Engineer: The target is a SUKH-4 immunity protein from Actinomycetes: MPTTDAEIDVALARLRSLGEQLPYPGVWLPAARAESTGIVLAEDEGLSRLAVDPATGAVSLLDDDGAEPVNSALAAFVACAEAYLAARAEADALPDDADDELEALGERLAERFRQLDPVSVGDENRFWSVAAEELGYGTT

The starting binder is a nanobody, numbered sequentially rather than by an antibody scheme: QLQLVESGGGLVQAGGSMRLSCAASRNLYLYWMGWHRQAPGKQRELVAKIGHGEIEYADSVKGRFTISRDNTKNTVYLQMNSLKVEDTAVYYCAAVTSVSGDEYWGQGTQVTVSS

Predicted starting complex, target first:
């Protein structure tokens, strides 16, 4: 579905408020930046950019070599970001030795991503698939 | 779980060049990637890192080594030019994610620079 400038601005403001708790390590821009390849919301300078196609609403990671799908719609990306943060808060509340519970949480997060947007976890190598996997395996 | 495999090491003459590769089992968009090295009798030291909008090099390798990333191959490279005997070490690929703070390490590849 097409995405308006106003919808993009609202989503970016929300994503900026979530900040460094999100799994993308790039910098969220103070304002959306239109480029020939899409509307950029965040960038890891020299490496990748997170962008929206305004004609379709699709969210992709862009680099010099091409584009990788992230979400089918911007609203779905925001929903996945919020689900991630909720799961991260649950993970933080678990005891240090709750390895099985943490792994299960990561699996539930991946399933939640699939329900929100199947594109988000279409294979194990998608952005949200890796984020859910990393949350479930956490540091010891 | 992320796995890292280094390749490209070996024997090289001083003044020569060598390119190390680090193949990753997952896309690299969530990770800081880096190269470390450990010479005999020394502590492991950072050589180069890339990610979070930054590229950083140890002073001893600036201008000679270049780190780069190819996301389509999930691979990080270390191009080493103008090699010196003191660059002899085991070189390790490393990745860190902000999601968990986990560190991932490869098994290492030996680089030997002969005079």
């Amino acid at each position: 579905m097409p995405t308006t400038d106003a919808e993009i601005d609202v989503a970016l403001a929300r994503l900026r408020s979530l900040g460094e708790q999100l799994p993308y390590p790039g910098v969220w821009l103070p304002a959306a930046r239109a480029e020939s390849t899409g509307i950029v919301l965040a960038e890891d300078e020299g490496l990748s950019r997170l962008a929206v196609d305004p004609a379709t609403g699709a969210v992709s990671l862009l680099d010099d070599d091409g584009a990788e799908p992230v979400n089918s719609a911007l609203a779905a990306f925001v929903a996945c970001a919020e689900a991630y943060l909720a799961a991260r808060a649950e993970a933080d509340a678990l005891p240090d030795d709750a390895d099985d519970e943490l792994e299960a949480l990561g699996e539930r997060l991946a399933e939640r991503f699939r329900q929100l947007d199947p594109v988000s976890v279409g294979d194990e190598n998608r952005f949200w698939s890796v984020a859910a996997e990393e949350l479930g395996y956490g540091t010891t | 779980q992320l796995q890292l495999v280094e390749s490209g090491g070996g024997l090289v003459q001083a003044g020569g060049s060598m390119r190390l590769s680090c193949a990753a089992s997952r896309n690299l968009y969530l990770y800081w990637m880096g190269w470390h090295r450990q010479a005999p009798g020394k502590q492991r030291e950072l050589v180069a890192k890339i990610g979070h909008g930054e590229i950083e090099y140890a002073d001893s390798v600036k201008g000679r080594f270049t780190i780069s990333r190819d996301n389509t191959k999930n691979t990080v490279y270390l191009q080493m030019n103008s090699l010196k005997v003191e660059d002899t070490a085991v070189y390790y690929c490393a990745a860190v994610t902000s999601v968990s703070g986990d560190e991932y390490w490869g098994q290492g590849t030996q680089v030997t620079v002969s005079s």

How does it sit?

Analyst: All structures here are predicted, and each substitution's effect is inferred from them rather than measured. The binder's CDR1 sets Leu30 in a hydrophobic patch formed by target Pro23, Phe127, Val130 and Ala131, with Arg26 and Tyr29 reaching acidic residues nearby. CDR2 lies along target Pro25, Asp44 and Leu47, while CDR3 covers target Glu134 and the loop beyond it.

Engineer: What does Tyr29Leu do in CDR1?

Analyst: The mutant is far less likely to bind, by the model. Tyr29 rests against target Ser48, Leu61 and Glu68 and hydrogen-bonds to Asp63. The mutant cannot be placed reliably, so its contacts are unknown. Both the ring and the hydroxyl may matter, and tyrosine stays.

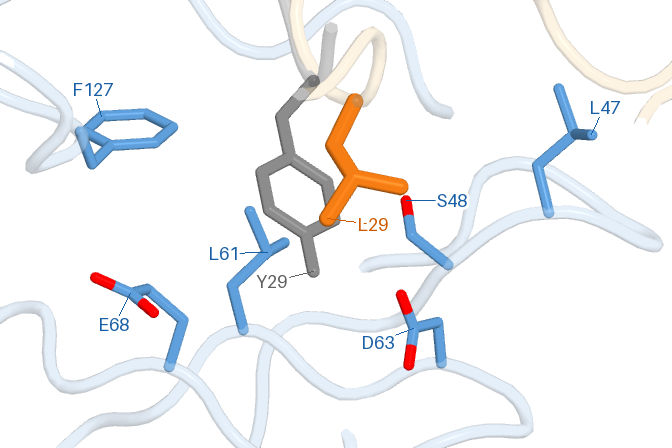
Tyr29Leu, with the old side chain gray, the new one orange and target residues, including Ser48, Leu61, Asp63 and Glu68, blue. Dashes in these pictures mark polar contacts in a single prediction; the description keeps to bonds found in a majority of the models.

Engineer: And His52Gly in CDR2?

Analyst: That is a predicted gain, and the mutant becomes the parent for what follows. Histidine touches target Pro25 and bonds to its backbone; glycine keeps only the main-chain hydrogen bond to target Asp44. Binder Trp32 now meets Pro25, although Arg26 loses its salt bridge to target Glu124 and Asn27 a bond to target Asn125. Removing bulk may let the loops settle more comfortably.

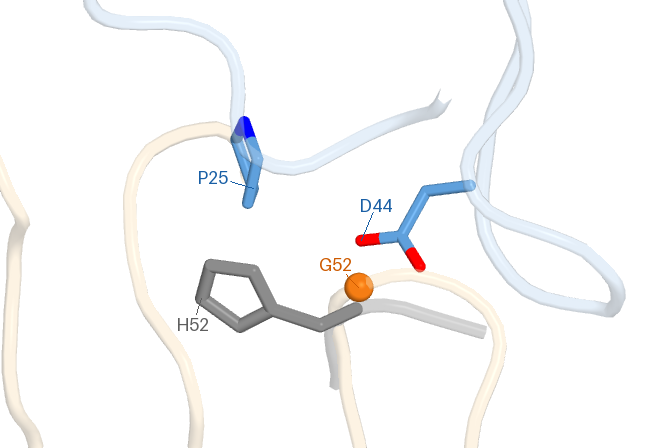
His52Gly beside target Pro25 and Asp44.

Engineer: How about Thr97Ser in CDR3?

Analyst: It is computed to be neutral, so threonine stays. Packing against target Glu134 gives way to a hydrogen bond with it, and binder Val99 picks up target Ala131. The exchange appears to be even.

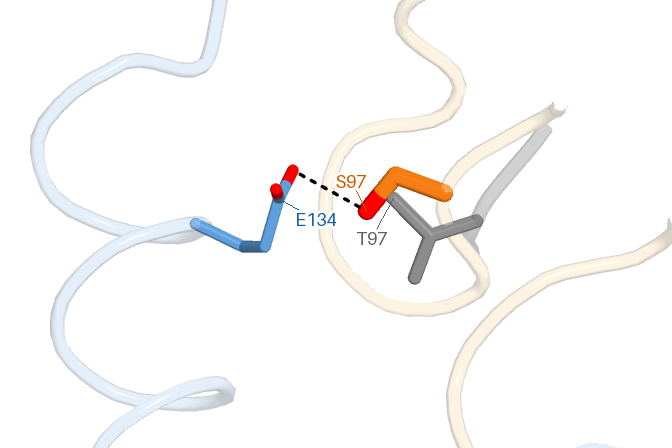
Thr97Ser next to target Glu134.

Engineer: What happens with Gly51Tyr in CDR2?

Analyst: A predicted loss, so it is dropped. Glycine only grazes target Asp44 and Leu47, and tyrosine finds no lasting contact. The ring may disturb a turn that needs glycine's flexibility while offering nothing in return.

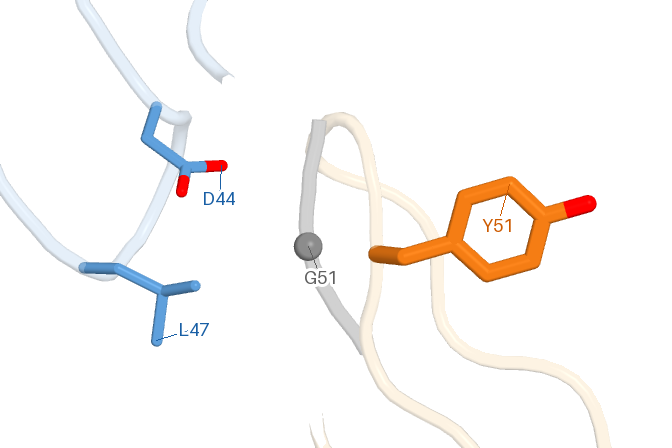
Gly51Tyr near target Asp44 and Leu47.

Engineer: And Glu54Ser, in the same loop?

Analyst: The prediction is essentially unchanged, and the parent stands. Neither side chain engages the target consistently, which probably explains why removing the charge matters so little.

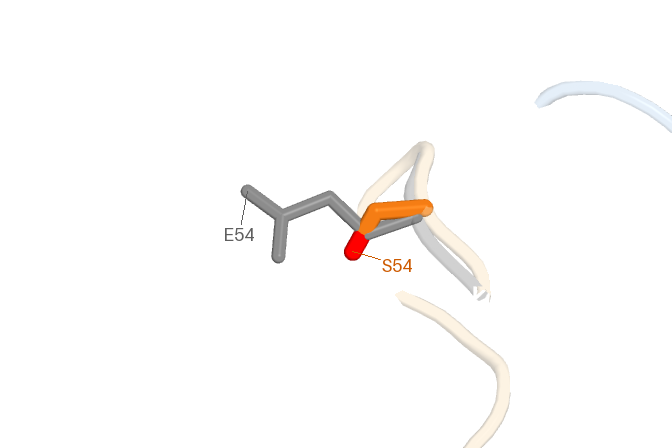
Glu54Ser, with no target residue close enough to show.

Engineer: What about Leu30Val in CDR1?

Analyst: It is computed to be strongly unfavorable. Leucine spans target Pro23, Phe127, Val130 and Ala131, whereas valine reaches only Phe127. Valine is hydrophobic too, but seems too short to fill the patch. A new hydrogen bond from binder Asp102 to the backbone of target Thr139 does not compensate, so leucine stays.

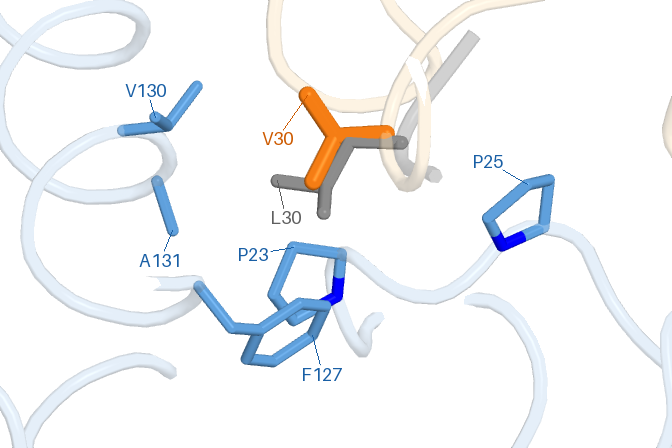
Leu30Val among target Pro23, Phe127, Val130 and Ala131.

Engineer: How does Tyr104Phe fare in CDR3?

Analyst: By the model, it is less likely to bind, and tyrosine is kept. The ring still lies against target Glu134, but without the hydroxyl it cannot hydrogen-bond to the carboxylate. Binder Val99 also leaves target Tyr84, Glu134 and Leu135 for Arg88. The missing hydrogen bond is the simplest explanation.

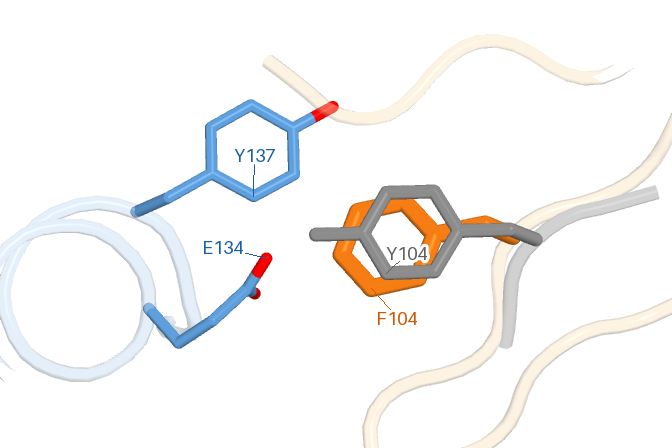
Tyr104Phe with target Glu134 and Tyr137.

Engineer: And Arg26Leu in CDR1?

Analyst: That brings a large predicted loss. Arginine forms a salt bridge with target Glu133, hydrogen-bonds to Asn125 and leans on Val130; leucine merely brushes them. This acidic edge appears to need a long, positively charged side chain, and arginine remains.

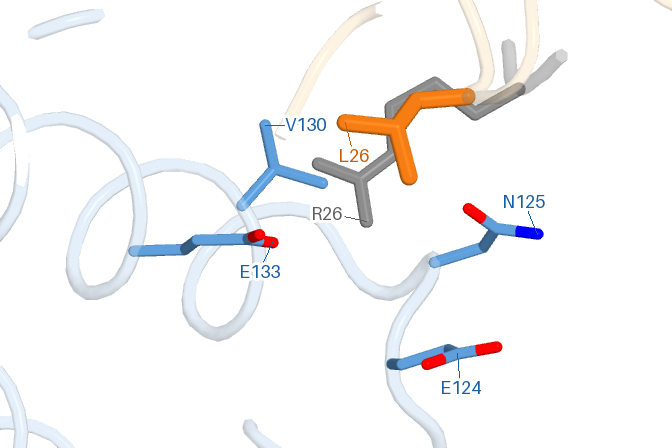
Arg26Leu facing target Glu124, Asn125, Val130 and Glu133.

Engineer: What does Leu30Phe do?

Analyst: This mutant is much less likely to bind, by the model, and is set aside. Phenylalanine keeps target Phe127 and Val130 but loses Pro23 and Ala131. Binder Tyr31, Trp32 and Val99 also part from target Val130, Pro25 and Tyr84, respectively. The rigid ring probably fits poorly and displaces its neighbors.

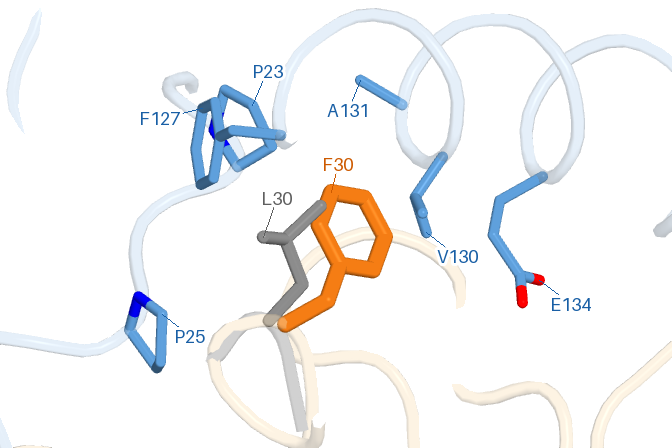
Leu30Phe among target Pro23, Phe127, Val130 and Ala131.

Engineer: And Trp32Ile, also in CDR1?

Analyst: It is computed to be favorable and joins His52Gly in the parent. Tryptophan presses on target Pro25, which isoleucine only skims here. Binder Leu30 adds target Tyr24, while Val99 trades target Tyr84, Glu134 and Leu135 for Gln21. A smaller neighbor may help Leu30 seat, though these mixed changes leave the cause uncertain.

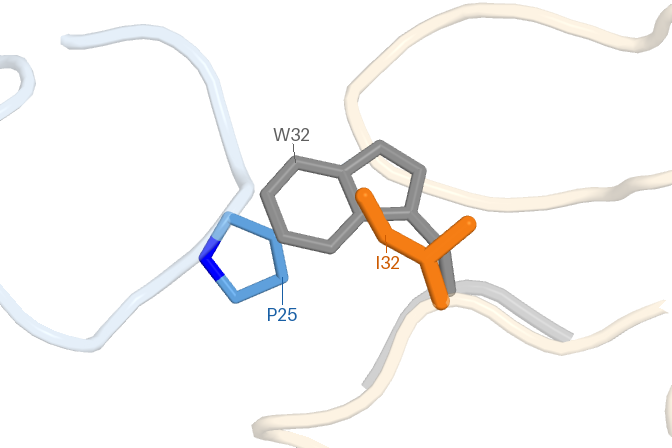
Trp32Ile beside target Pro25.

Engineer: What about Gly101Ser in CDR3?

Analyst: By the model, binding is about as likely as before. Neither residue holds a stable contact with the target, so a small side chain seems tolerated. The parent keeps glycine.

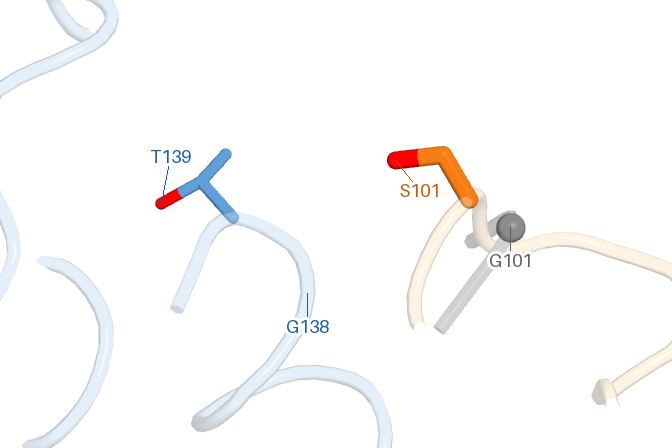
Gly101Ser near target Gly138 and Thr139.

Engineer: How does Leu30Thr compare with the parent?

Analyst: It is a predicted loss, and leucine is retained. Threonine touches only target Phe127, giving up Pro23, Tyr24, Val130 and Ala131. Like valine, it is short and branches near the backbone, suggesting that reach and shape are the problem. Its loss is milder than valine's, but their parents differ.

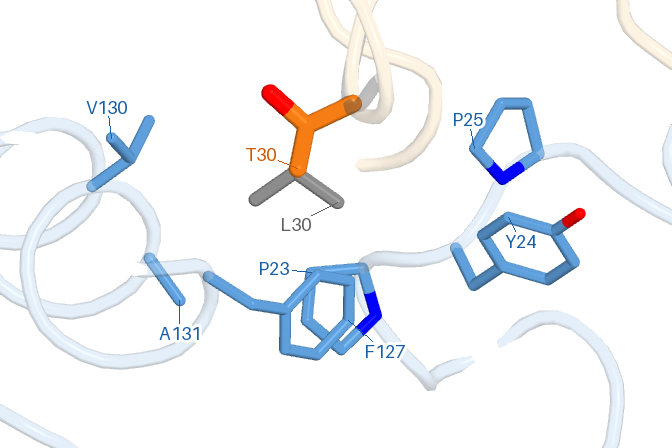
Leu30Thr among target Pro23, Tyr24, Phe127, Val130 and Ala131.

Engineer: And Asp102Arg in CDR3?

Analyst: The mutant is more likely to bind, by the model, and becomes the parent. Aspartate touches target Gly138 but puts its negative charge near Glu134. Arginine lies along target Tyr137 and Thr139 and hydrogen-bonds to the backbone of Thr140. Binder Arg26 gains a bond to the backbone of target Glu124, and Val99 returns from target Gln21 to Tyr84 and Glu134. Relieved repulsion and longer reach plausibly both contribute.

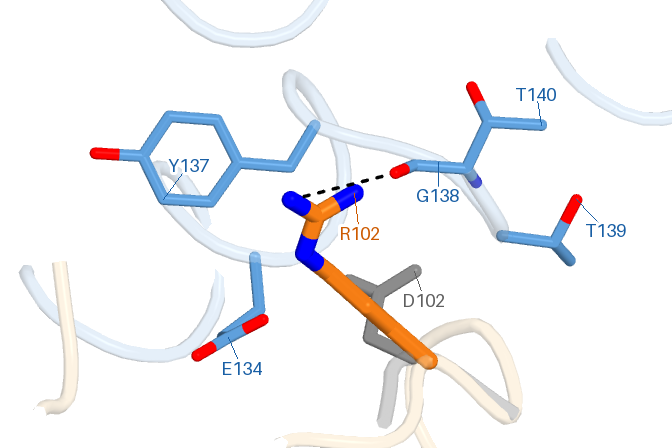
Asp102Arg with target Glu134, Tyr137, Gly138, Thr139 and Thr140.

Engineer: What comes of Ser98Asn in that loop?

Analyst: There is no appreciable predicted change, so serine stays. Its backbone hydrogen-bonds to target Arg88. Asparagine instead bonds to the backbones of target Leu22 and Pro23 and nestles against Pro23 and Pro25. The contacts alone do not explain why this brings no benefit.

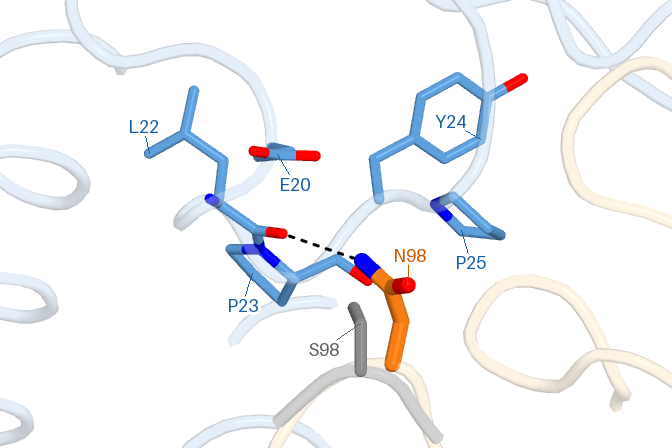
Ser98Asn alongside target Leu22, Pro23 and Pro25.

Engineer: And Gly52Arg in CDR2?

Analyst: It is computed to be highly unfavorable, and glycine stays. Arginine keeps the backbone bond to target Asp44 and adds packing against Pro25. However, binder Gln1 and Arg26 lose hydrogen bonds to target Glu133 and Glu124, respectively, and Leu30 loses target Tyr24. Since histidine also trails glycine, bulk here probably shifts the binder off its best seating.

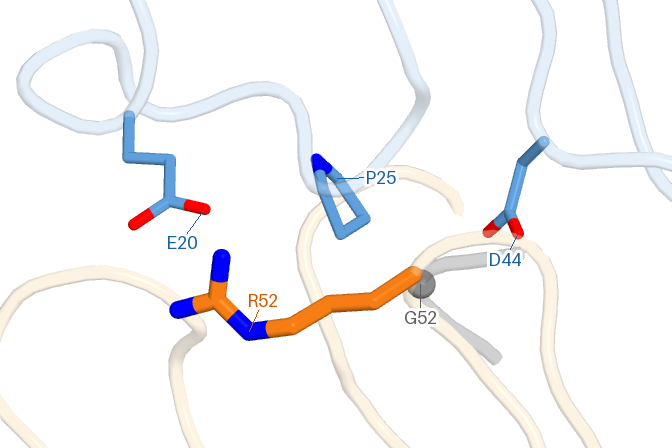
Gly52Arg near target Glu20, Pro25 and Asp44.

Engineer: Which design comes out best overall?

Analyst: The one carrying His52Gly, Trp32Ile and Asp102Arg. Its interface is confidently predicted, and by the model it is far more likely to bind than the start: QLQLVESGGGLVQAGGSMRLSCAASRNLYLYIMGWHRQAPGKQRELVAKIGGGEIEYADSVKGRFTISRDNTKNTVYLQMNSLKVEDTAVYYCAAVTSVSGREYWGQGTQVTVSS

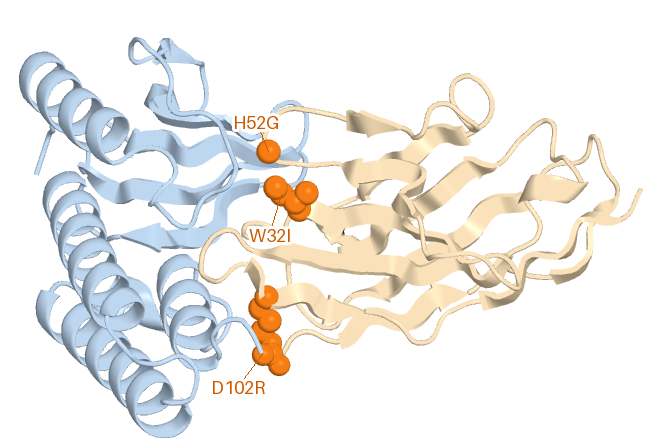
The final complex, with the target pale blue, the binder pale orange and the side chains that differ from the start as orange spheres.

Engineer: So what does this target want from a binder?

Analyst: The predictions favor leucine at binder position 30, filling the patch around target Phe127, where shorter or aromatic replacements fit less well. They also favor partners for the target's acidic residues: Arg26 for Glu133, Tyr29 for Asp63 and the hydroxyl of Tyr104 for Glu134. At binder position 102 they prefer arginine, which reaches the target's terminal loop, over a negative charge near Glu134.

Around these anchors they favor less bulk, with glycine at binder positions 51 and 52 and isoleucine over tryptophan at 32. The substitutions tried at 54, 97, 98 and 101 make little difference. What they disfavor is stripping an anchor of its polar group, reshaping Leu30, or adding a large side chain that gains a local contact at the expense of others.